Client: What surface of the target does the binder cover?

Consultant: A patch of strands and neighbouring loops on a Nudix hydrolase domain-containing protein, mixing aromatic and charged side chains. Every structure and binding effect here is computed, not measured.

Client: The target sequence is MQRITNCVYIKDNQALLLQKPRRDWWVAPGGKMEPGESVRDAVIREYREETGIYVKNPEIKGIFTFIIKDGNDVVSEWMMFTFLATEGDGLMLEESPEGILEWQPVEAIQSLDMAEGDRHILEYVVHGQGVIYGTFTYTKDFELLSYRLDPS

The starting minibinder, our first template, is DDDAEERAREYLEYLIENTPNPEDRRELRSALAFMMFFDYAAFWARLAAAGERKYSPEQILAELREFFRRR

Computed backbone of the complex, before any changes:
Amino acid sequence: MQRITNCVYIKDNQALLLQKPRRDWWVAPGGKMEPGESVRDAVIREYREETGIYVKNPEIKGIFTFIIKDGNDVVSEWMMFTFLATEGDGLMLEESPEGILEWQPVEAIQSLDMAEGDRHILEYVVHGQGVIYGTFTYTKDFELLSYRLDPS
Amino acid sequence: DDDAEERAREYLEYLIENTPNPEDRRELRSALAFMMFFDYAAFWARLAAAGERKYSPEQILAELREFFRRR
Repeated sequence: MQRITNCVYIKDNQALLLQKPRRDWWVAPGGKMEPGESVRDAVIREYREETGIYVKNPEIKGIFTFIIKDGNDVVSEWMMFTFLATEGDGLMLEESPEGILEWQPVEAIQSLDMAEGDRHILEYVVHGQGVIYGTFTYTKDFELLSYRLDPS
Repeated sequence: DDDAEERAREYLEYLIENTPNPEDRRELRSALAFMMFFDYAAFWARLAAAGERKYSPEQILAELREFFRRR
């Protein structure tokens, strides 16, 4: 099972987000954990690799399971660990092979194109308190079928 | 090139669906779904650049397995 980390980095009421080219979806930068890493080590490494920024003291905000279904069949399943950071060092990369890095006003996040499960995740990461847990289930065409958040 | 990436994706799907071992096919389907959901743009660009001329069917499937399994 794959384990993904990502981070919402907020500075001056702006979130640094990455627009992916296939569907023009905005995501929080991150990536796959490596063997032997903690989730915290992984998010710091992946975030720097993707953005050039070393996030400081990232705080875990969400722990999620993602499921892709084809009818009743589970095609794929992974975990995602989402962090919030408000401090960071370094310069944002001018170019990313994975898409376009841009600062987005926090108040604009909910109007951006994204996987619909991520809309819920980003709302709670940016505005919520404590750690949220959940499961997000998508069709094979990446339409959100259902989700559950704990606590809701 | 967007057309080249789409052809590479379609060819990869074809190879997966023609994988005879059902457990292998299931694992490859899982890897493909993951790679498409997260849109690993550099992987798709590399695969498109390599294409049929540089990689055999076995090598293309191995690239997916390696990228998905690695880390």

Is R26Q likely to hurt the interaction? Binder Arg26, in helix 2, has no steady target contact.

Consultant: No, predicted binding stays about the same. Gln26 hydrogen-bonds to the target's Val75 backbone, apparently to little benefit.

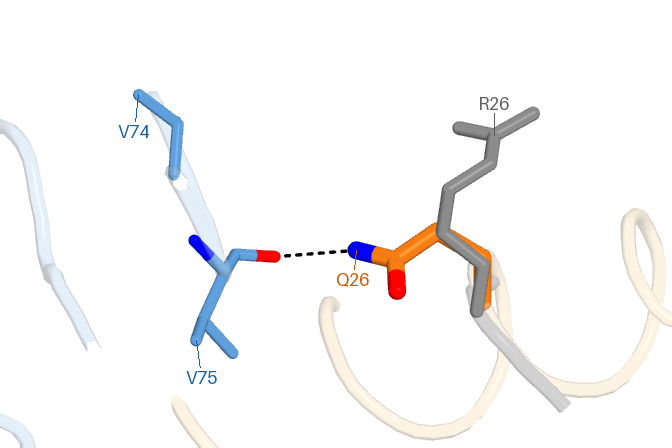
R26Q near target Val74 and Val75, with the old side chain gray, the new one orange and target residues blue. Throughout, dashed lines are the polar contacts of just the one model drawn; the text follows the consensus of the predictions, so the two can differ.

Client: Does R9Q+S30T+F67Y favour binding? Binder Arg9 sits near the like-charged target Arg22, Ser30 hydrogen-bonds to target Val75 and Ser76, and Phe67's backbone bonds to target Lys32.

Consultant: It disfavours predicted binding. Gln9 removes the charge clash and Tyr67 adds packing on Lys32, but Thr30 keeps only a bond to Ser76, and binder Glu6 loses its salt bridge to Arg22. Threonine's extra methyl may fit poorly against the strand, though no substitution is isolated.

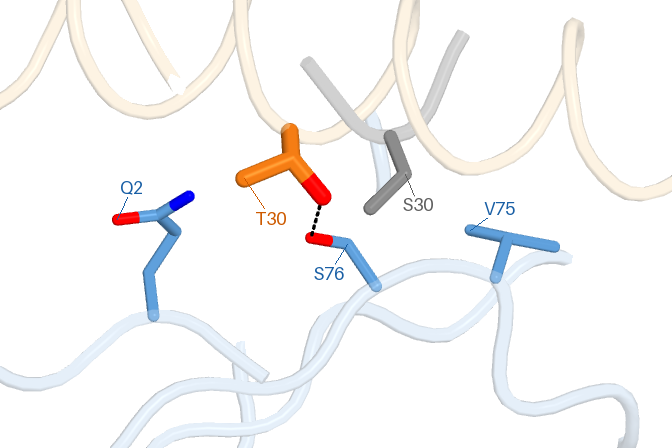
S30T with target Gln2, Val75 and Ser76.

Client: Does binding rise after R71M? The binder's terminal Arg71 rests on target Glu34.

Consultant: No, it stays flat in the prediction. Met71 lies against target Gln2 and Lys32 instead, seemingly an even trade.

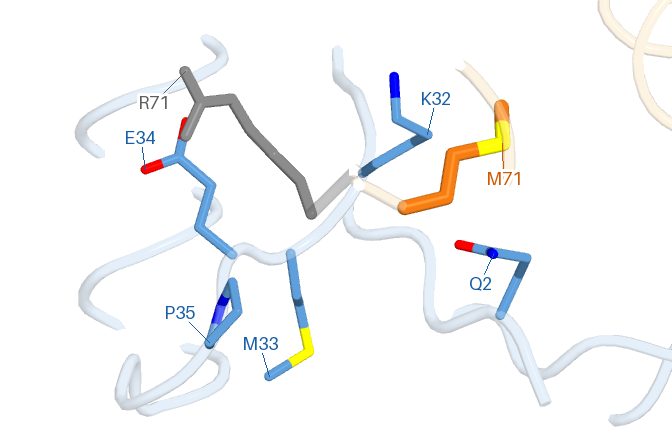
R71M with target Gln2, Lys32 and Glu34.

Client: Is R70L an improvement on the template? Arg70, in the binder's tail, only grazes target Lys32.

Consultant: No, the two are predicted to be roughly equal. Leu70 makes no lasting contact, and there was probably little to lose.

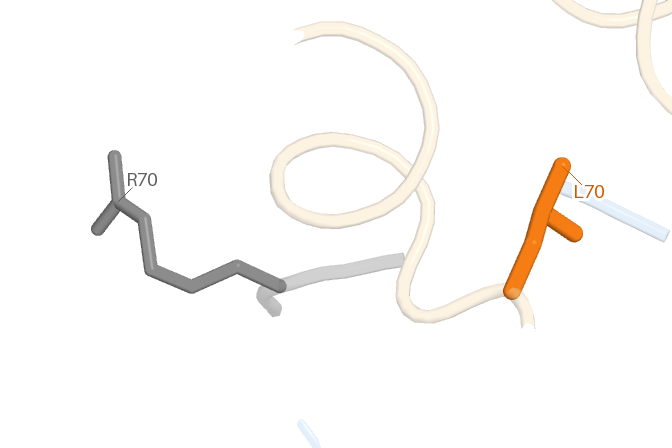
R70L, with the old binder laid onto the new pose and no target residue close enough to draw.

Client: What's the outcome of D39S? Asp39, in a binder loop, nestles against target Lys20, Pro21 and Arg22, with hydrogen bonds to Lys20 and the Arg22 backbone.

Consultant: A predicted reduction. Ser39 retains only packing on Lys20. It is probably too short to engage this basic target loop as aspartate does.

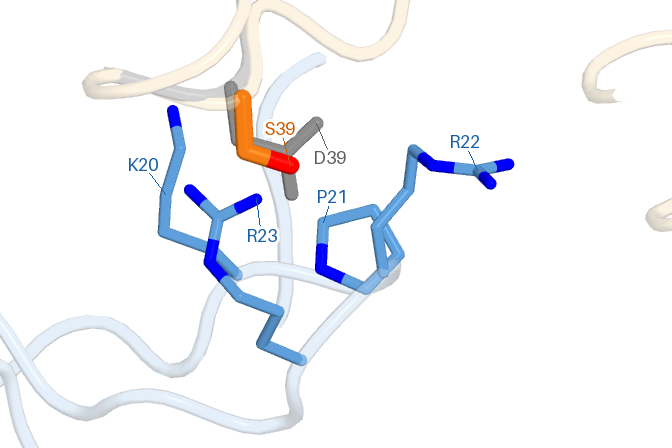
D39S with target Lys20, Pro21, Arg22 and Arg23.

Client: Is the step D1S+A41N+R69Q likely to hurt? Binder Asp1 has no steady contact and Arg69 brushes target Gln2. Ala41, in helix 3, touches target Pro21 and Glu98, bonding to the latter through its backbone.

Consultant: No, it should actually help, and this becomes the template. Asn41 keeps alanine's contacts and adds hydrogen bonds to target Arg22 and the Pro97 backbone, while Ser1 and Gln69 make no steady contact. Binder Glu6 and Arg9 both disengage from Arg22. An amide, able to donate and accept bonds, plausibly suits the space between these target loops, but the credit belongs to the trio.

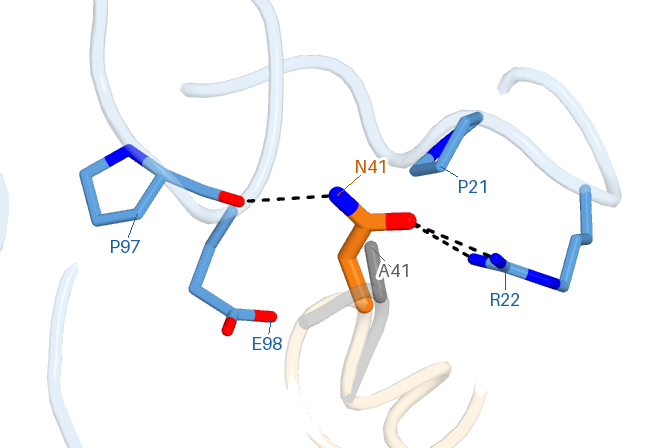
A41N with target Pro21, Arg22, Pro97 and Glu98.

Client: Does F38N favour binding? Binder Phe38, in helix 2, packs against target Ile4 and Trp78.

Consultant: It favours predicted binding and is carried into the template. Asn38 only skims those residues, Lys20 and Arg23, but neighbouring binder Phe37 gains contact with target Trp25 and Ile68. Removing one ring may let the next settle in more fully.

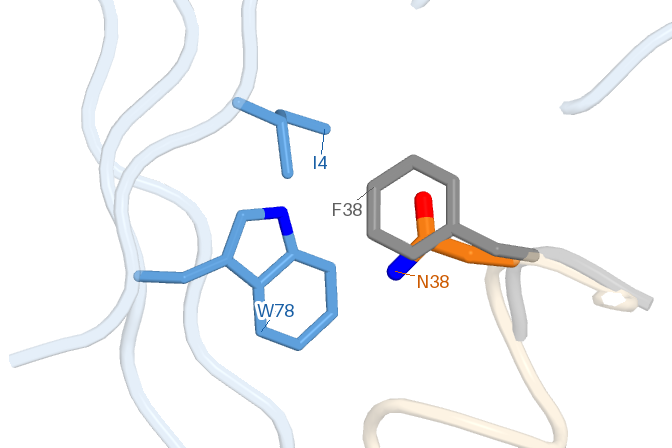
F38N with target Ile4 and Trp78.

Client: Does binding rise after F68E? Binder Phe68, in helix 4, lies on target Gln2 and bonds to it through the backbone.

Consultant: No, predicted binding falls. Glu68 still touches Gln2, hydrogen-bonding by its side chain instead. A carboxylate is costly to strip of water and may be a poor replacement for the ring.

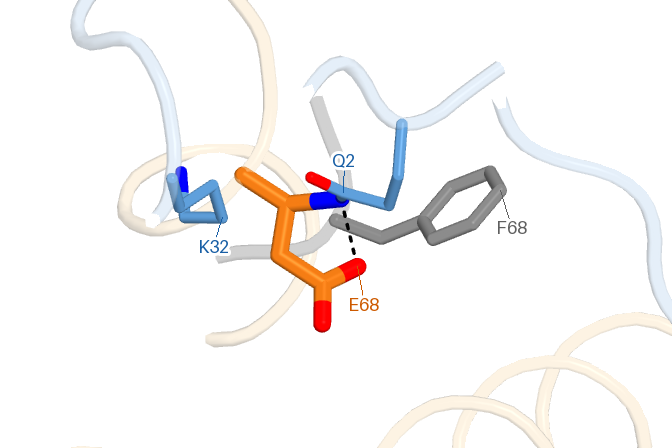
F68E with target Gln2 and Lys32, the old binder laid onto the new pose.

Client: Does M36E improve on the template? Binder Met36 leans on target Phe142, and its backbone bonds to Arg23.

Consultant: No, it is modelled as roughly equal. Glu36 preserves both contacts, presumably because the bond needs no particular side chain and glutamate's methylenes can still meet the ring.

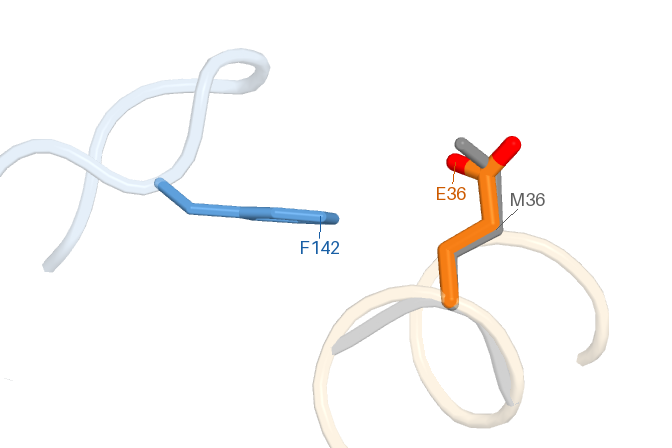
M36E with target Phe142.

Client: What's the outcome of M35A? Binder Met35, also in helix 2, has no steady partner on the target.

Consultant: No meaningful predicted shift. Ala35 has none either, so this side chain seems dispensable for the interface.

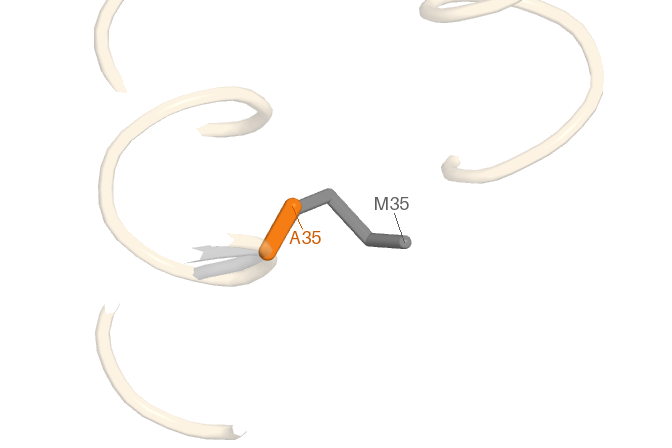
M35A, with no target residue close enough to draw.

Client: Is N38F+Y40F+A42E likely to hurt? Binder Asn38 and Tyr40 touch the target only lightly, Tyr40 around Lys32, and Ala42's backbone bonds to target Glu98.

Consultant: No, the computed interaction stays about level. Phe38 regains Ile4 and Trp78, while binder Phe37 loses target Ile68. Phe40 packs on Lys32, and Glu42 keeps the backbone bond but puts its charge near Glu98. Gains and losses may cancel.

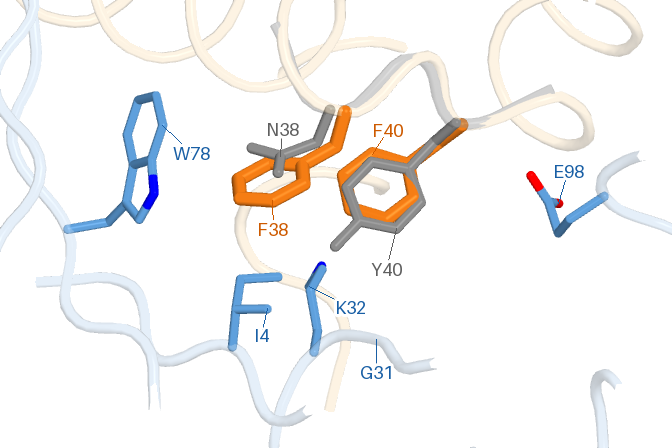
N38F+Y40F with target Ile4, Gly31, Lys32, Trp78 and Glu98.

Client: Does M36E+F43E+R70Q favour binding? Binder Met36 contacts target Arg23 and Phe142, Phe43 in helix 3 has no steady target contact, and Arg70 grazes Lys32.

Consultant: It disfavours binding in the prediction. Glu36 keeps its contacts, Glu43 forms a salt bridge with Lys32, and Gln70 brushes target Pro35, but binder Asp39 loses much of its hold on the target loop. Since M36E alone is neutral, I suspect that removing Phe43 unsettles the binder, though this step cannot establish that.

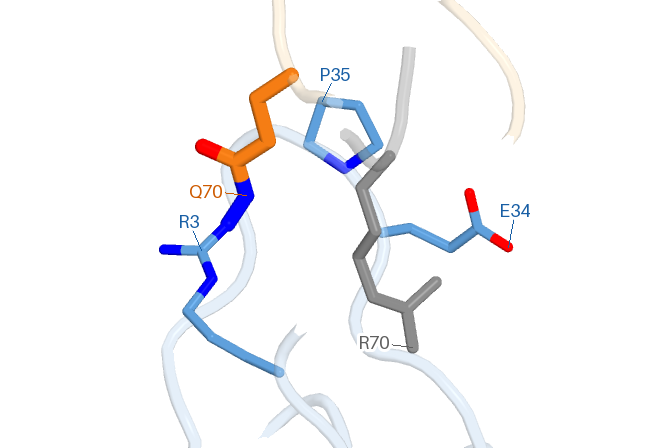
R70Q with target Arg3, Glu34 and Pro35, the old binder laid onto the new pose.

Client: Does binding rise after D39N? In this template, binder Asp39 adds a salt bridge with target Arg22 to its earlier contacts.

Consultant: No, it is predicted to fall. Asn39 hydrogen-bonds to Lys20, Pro21 and Arg22, but the salt bridge and close packing go, and binder Phe37 loses target Trp25. With serine also worse, the site appears to prefer aspartate's charge and fit together.

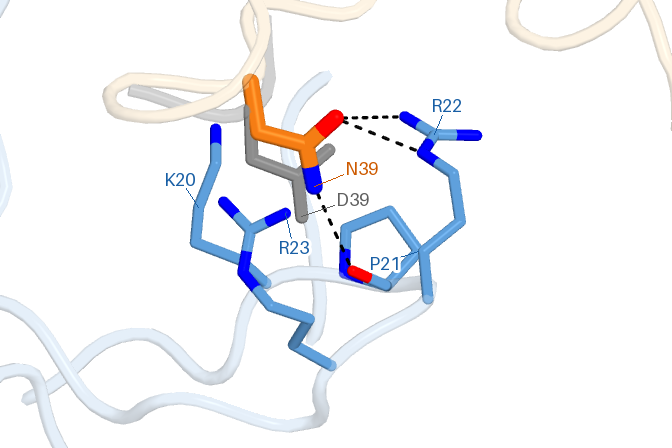
D39N with target Lys20, Pro21, Arg22 and Arg23.

Client: Is R70Y an improvement? Binder Arg70 still has just its faint contact with target Lys32.

Consultant: No, the predictions are roughly equal. Tyr70 is just as marginal, so, as with leucine, the position seems too peripheral to matter.

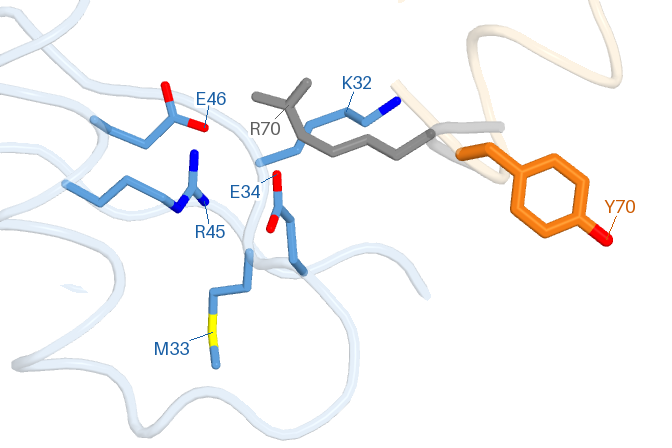
R70Y with target Lys32, Met33, Glu34, Arg45 and Glu46.

Client: What's the outcome of F34K? Binder Phe34, in helix 2, sits against target Gln2, Ile4, Lys32 and Trp78.

Consultant: A large predicted reduction. Lys34 reaches Gln2 and Trp78 but loses Ile4 and Lys32. A flexible, positive chain probably cannot fill this greasy spot, especially beside a target lysine.

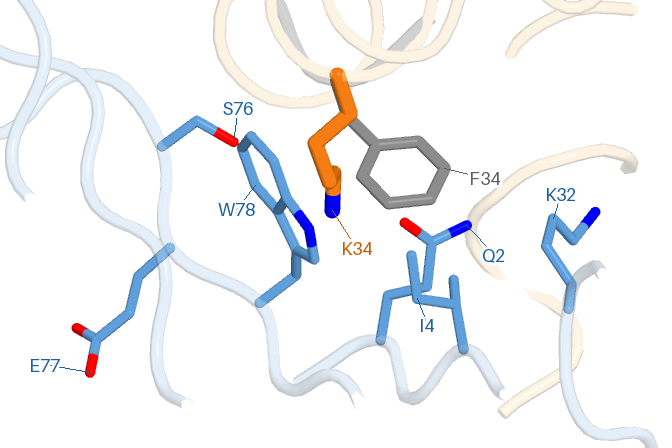
F34K with target Gln2, Ile4, Lys32 and Trp78.

Client: Is F34R, replacing that same ring, likely to hurt?

Consultant: Yes, it likely hurts badly. Arg34 keeps Gln2 and Trp78 and adds a hydrogen bond to target Ser76, yet it too loses Ile4 and Lys32. The polar bond apparently cannot repay the missing hydrophobic packing.

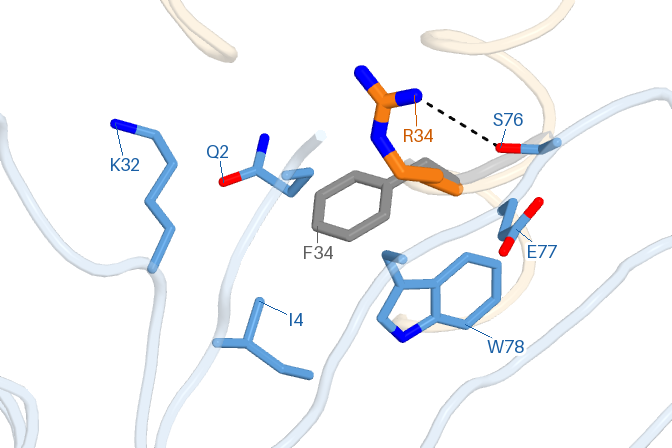
F34R with target Gln2, Ile4, Lys32, Ser76 and Trp78.

Client: Does R29V favour binding? Binder Arg29, in helix 2, makes only glancing contact with target Val75.

Consultant: It strongly disfavours predicted binding. Val29 packs on Val75, and binder Asn41 slips off target Pro21, but the contacts don't explain so large a drop. Valine's low helix propensity is one possibility.

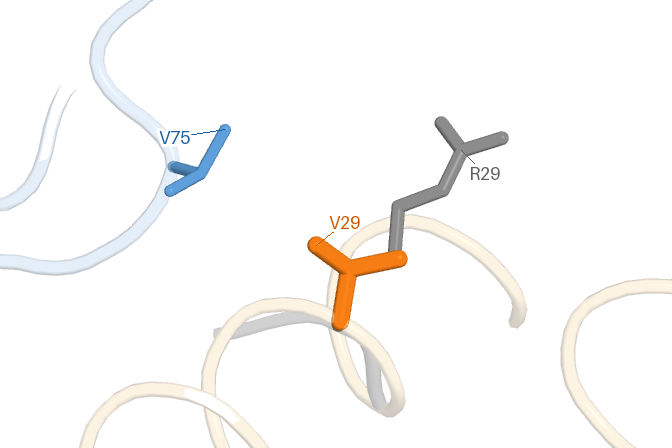
R29V with target Val75.

Client: Does binding rise after S30T+F34I+F37S? Binder Ser30 bonds to target Val75 and Ser76, and Phe34 covers the Ile4 patch. Phe37 bonds through its backbone to target Arg23 and packs among Trp25, Phe66, Ile68, Trp78, Ala115, Tyr138 and Phe142.

Consultant: No, predicted binding falls steeply, and the binder's placement becomes too uncertain to describe contacts. Losing both rings probably strips out the hydrophobic centre of the interface, although the substitutions cannot be weighed separately.

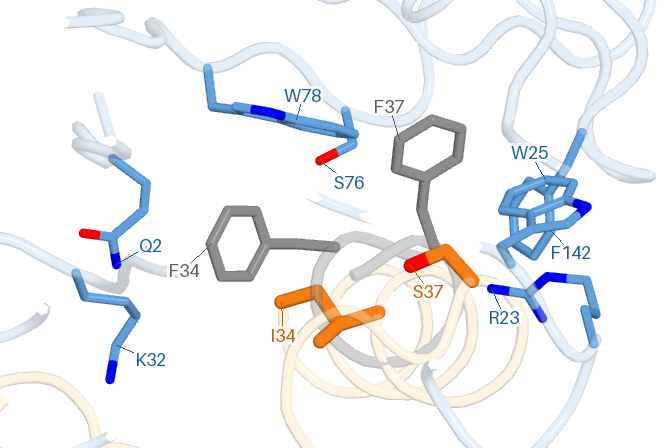
F37S and F34I with target Gln2, Trp25, Lys32, Trp78 and Phe142, the variant laid onto the earlier design's pose.

Client: Which design is best overall?

Consultant: The one carrying D1S+F38N+A41N+R69Q, which has a confidently modelled interface and better predicted binding than the start: SDDAEERAREYLEYLIENTPNPEDRRELRSALAFMMFNDYNAFWARLAAAGERKYSPEQILAELREFFQRR

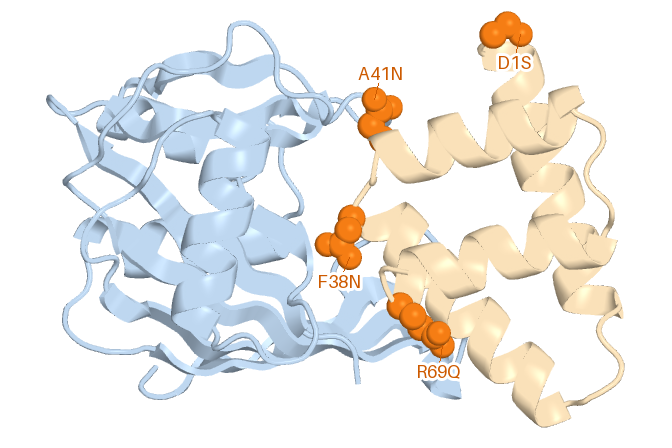
The final complex, with the target pale blue, the binder pale orange and side chains that differ from the start as orange spheres.

Client: What does this target want from a binder?

Consultant: The predictions favour Phe34 against the target's Ile4 and Trp78, and Phe37 in its aromatic pocket, though Phe37 is never changed alone. Beside them, the smaller, polar Asn38 does better than another ring. They also favour Asp39 against the basic loop around target Arg22, and Phe68 on target Gln2. Ser30 along the target's strand and Asn41 between its loops supply hydrogen bonds, with support only from combined steps.

Binder positions 26, 35, 36, 70 and 71 tolerate the single substitutions tried. The predictions argue against positive charge at 34, serine or asparagine at 39, glutamate at 68 and valine at 29, and against accepting a new polar contact at the cost of existing packing.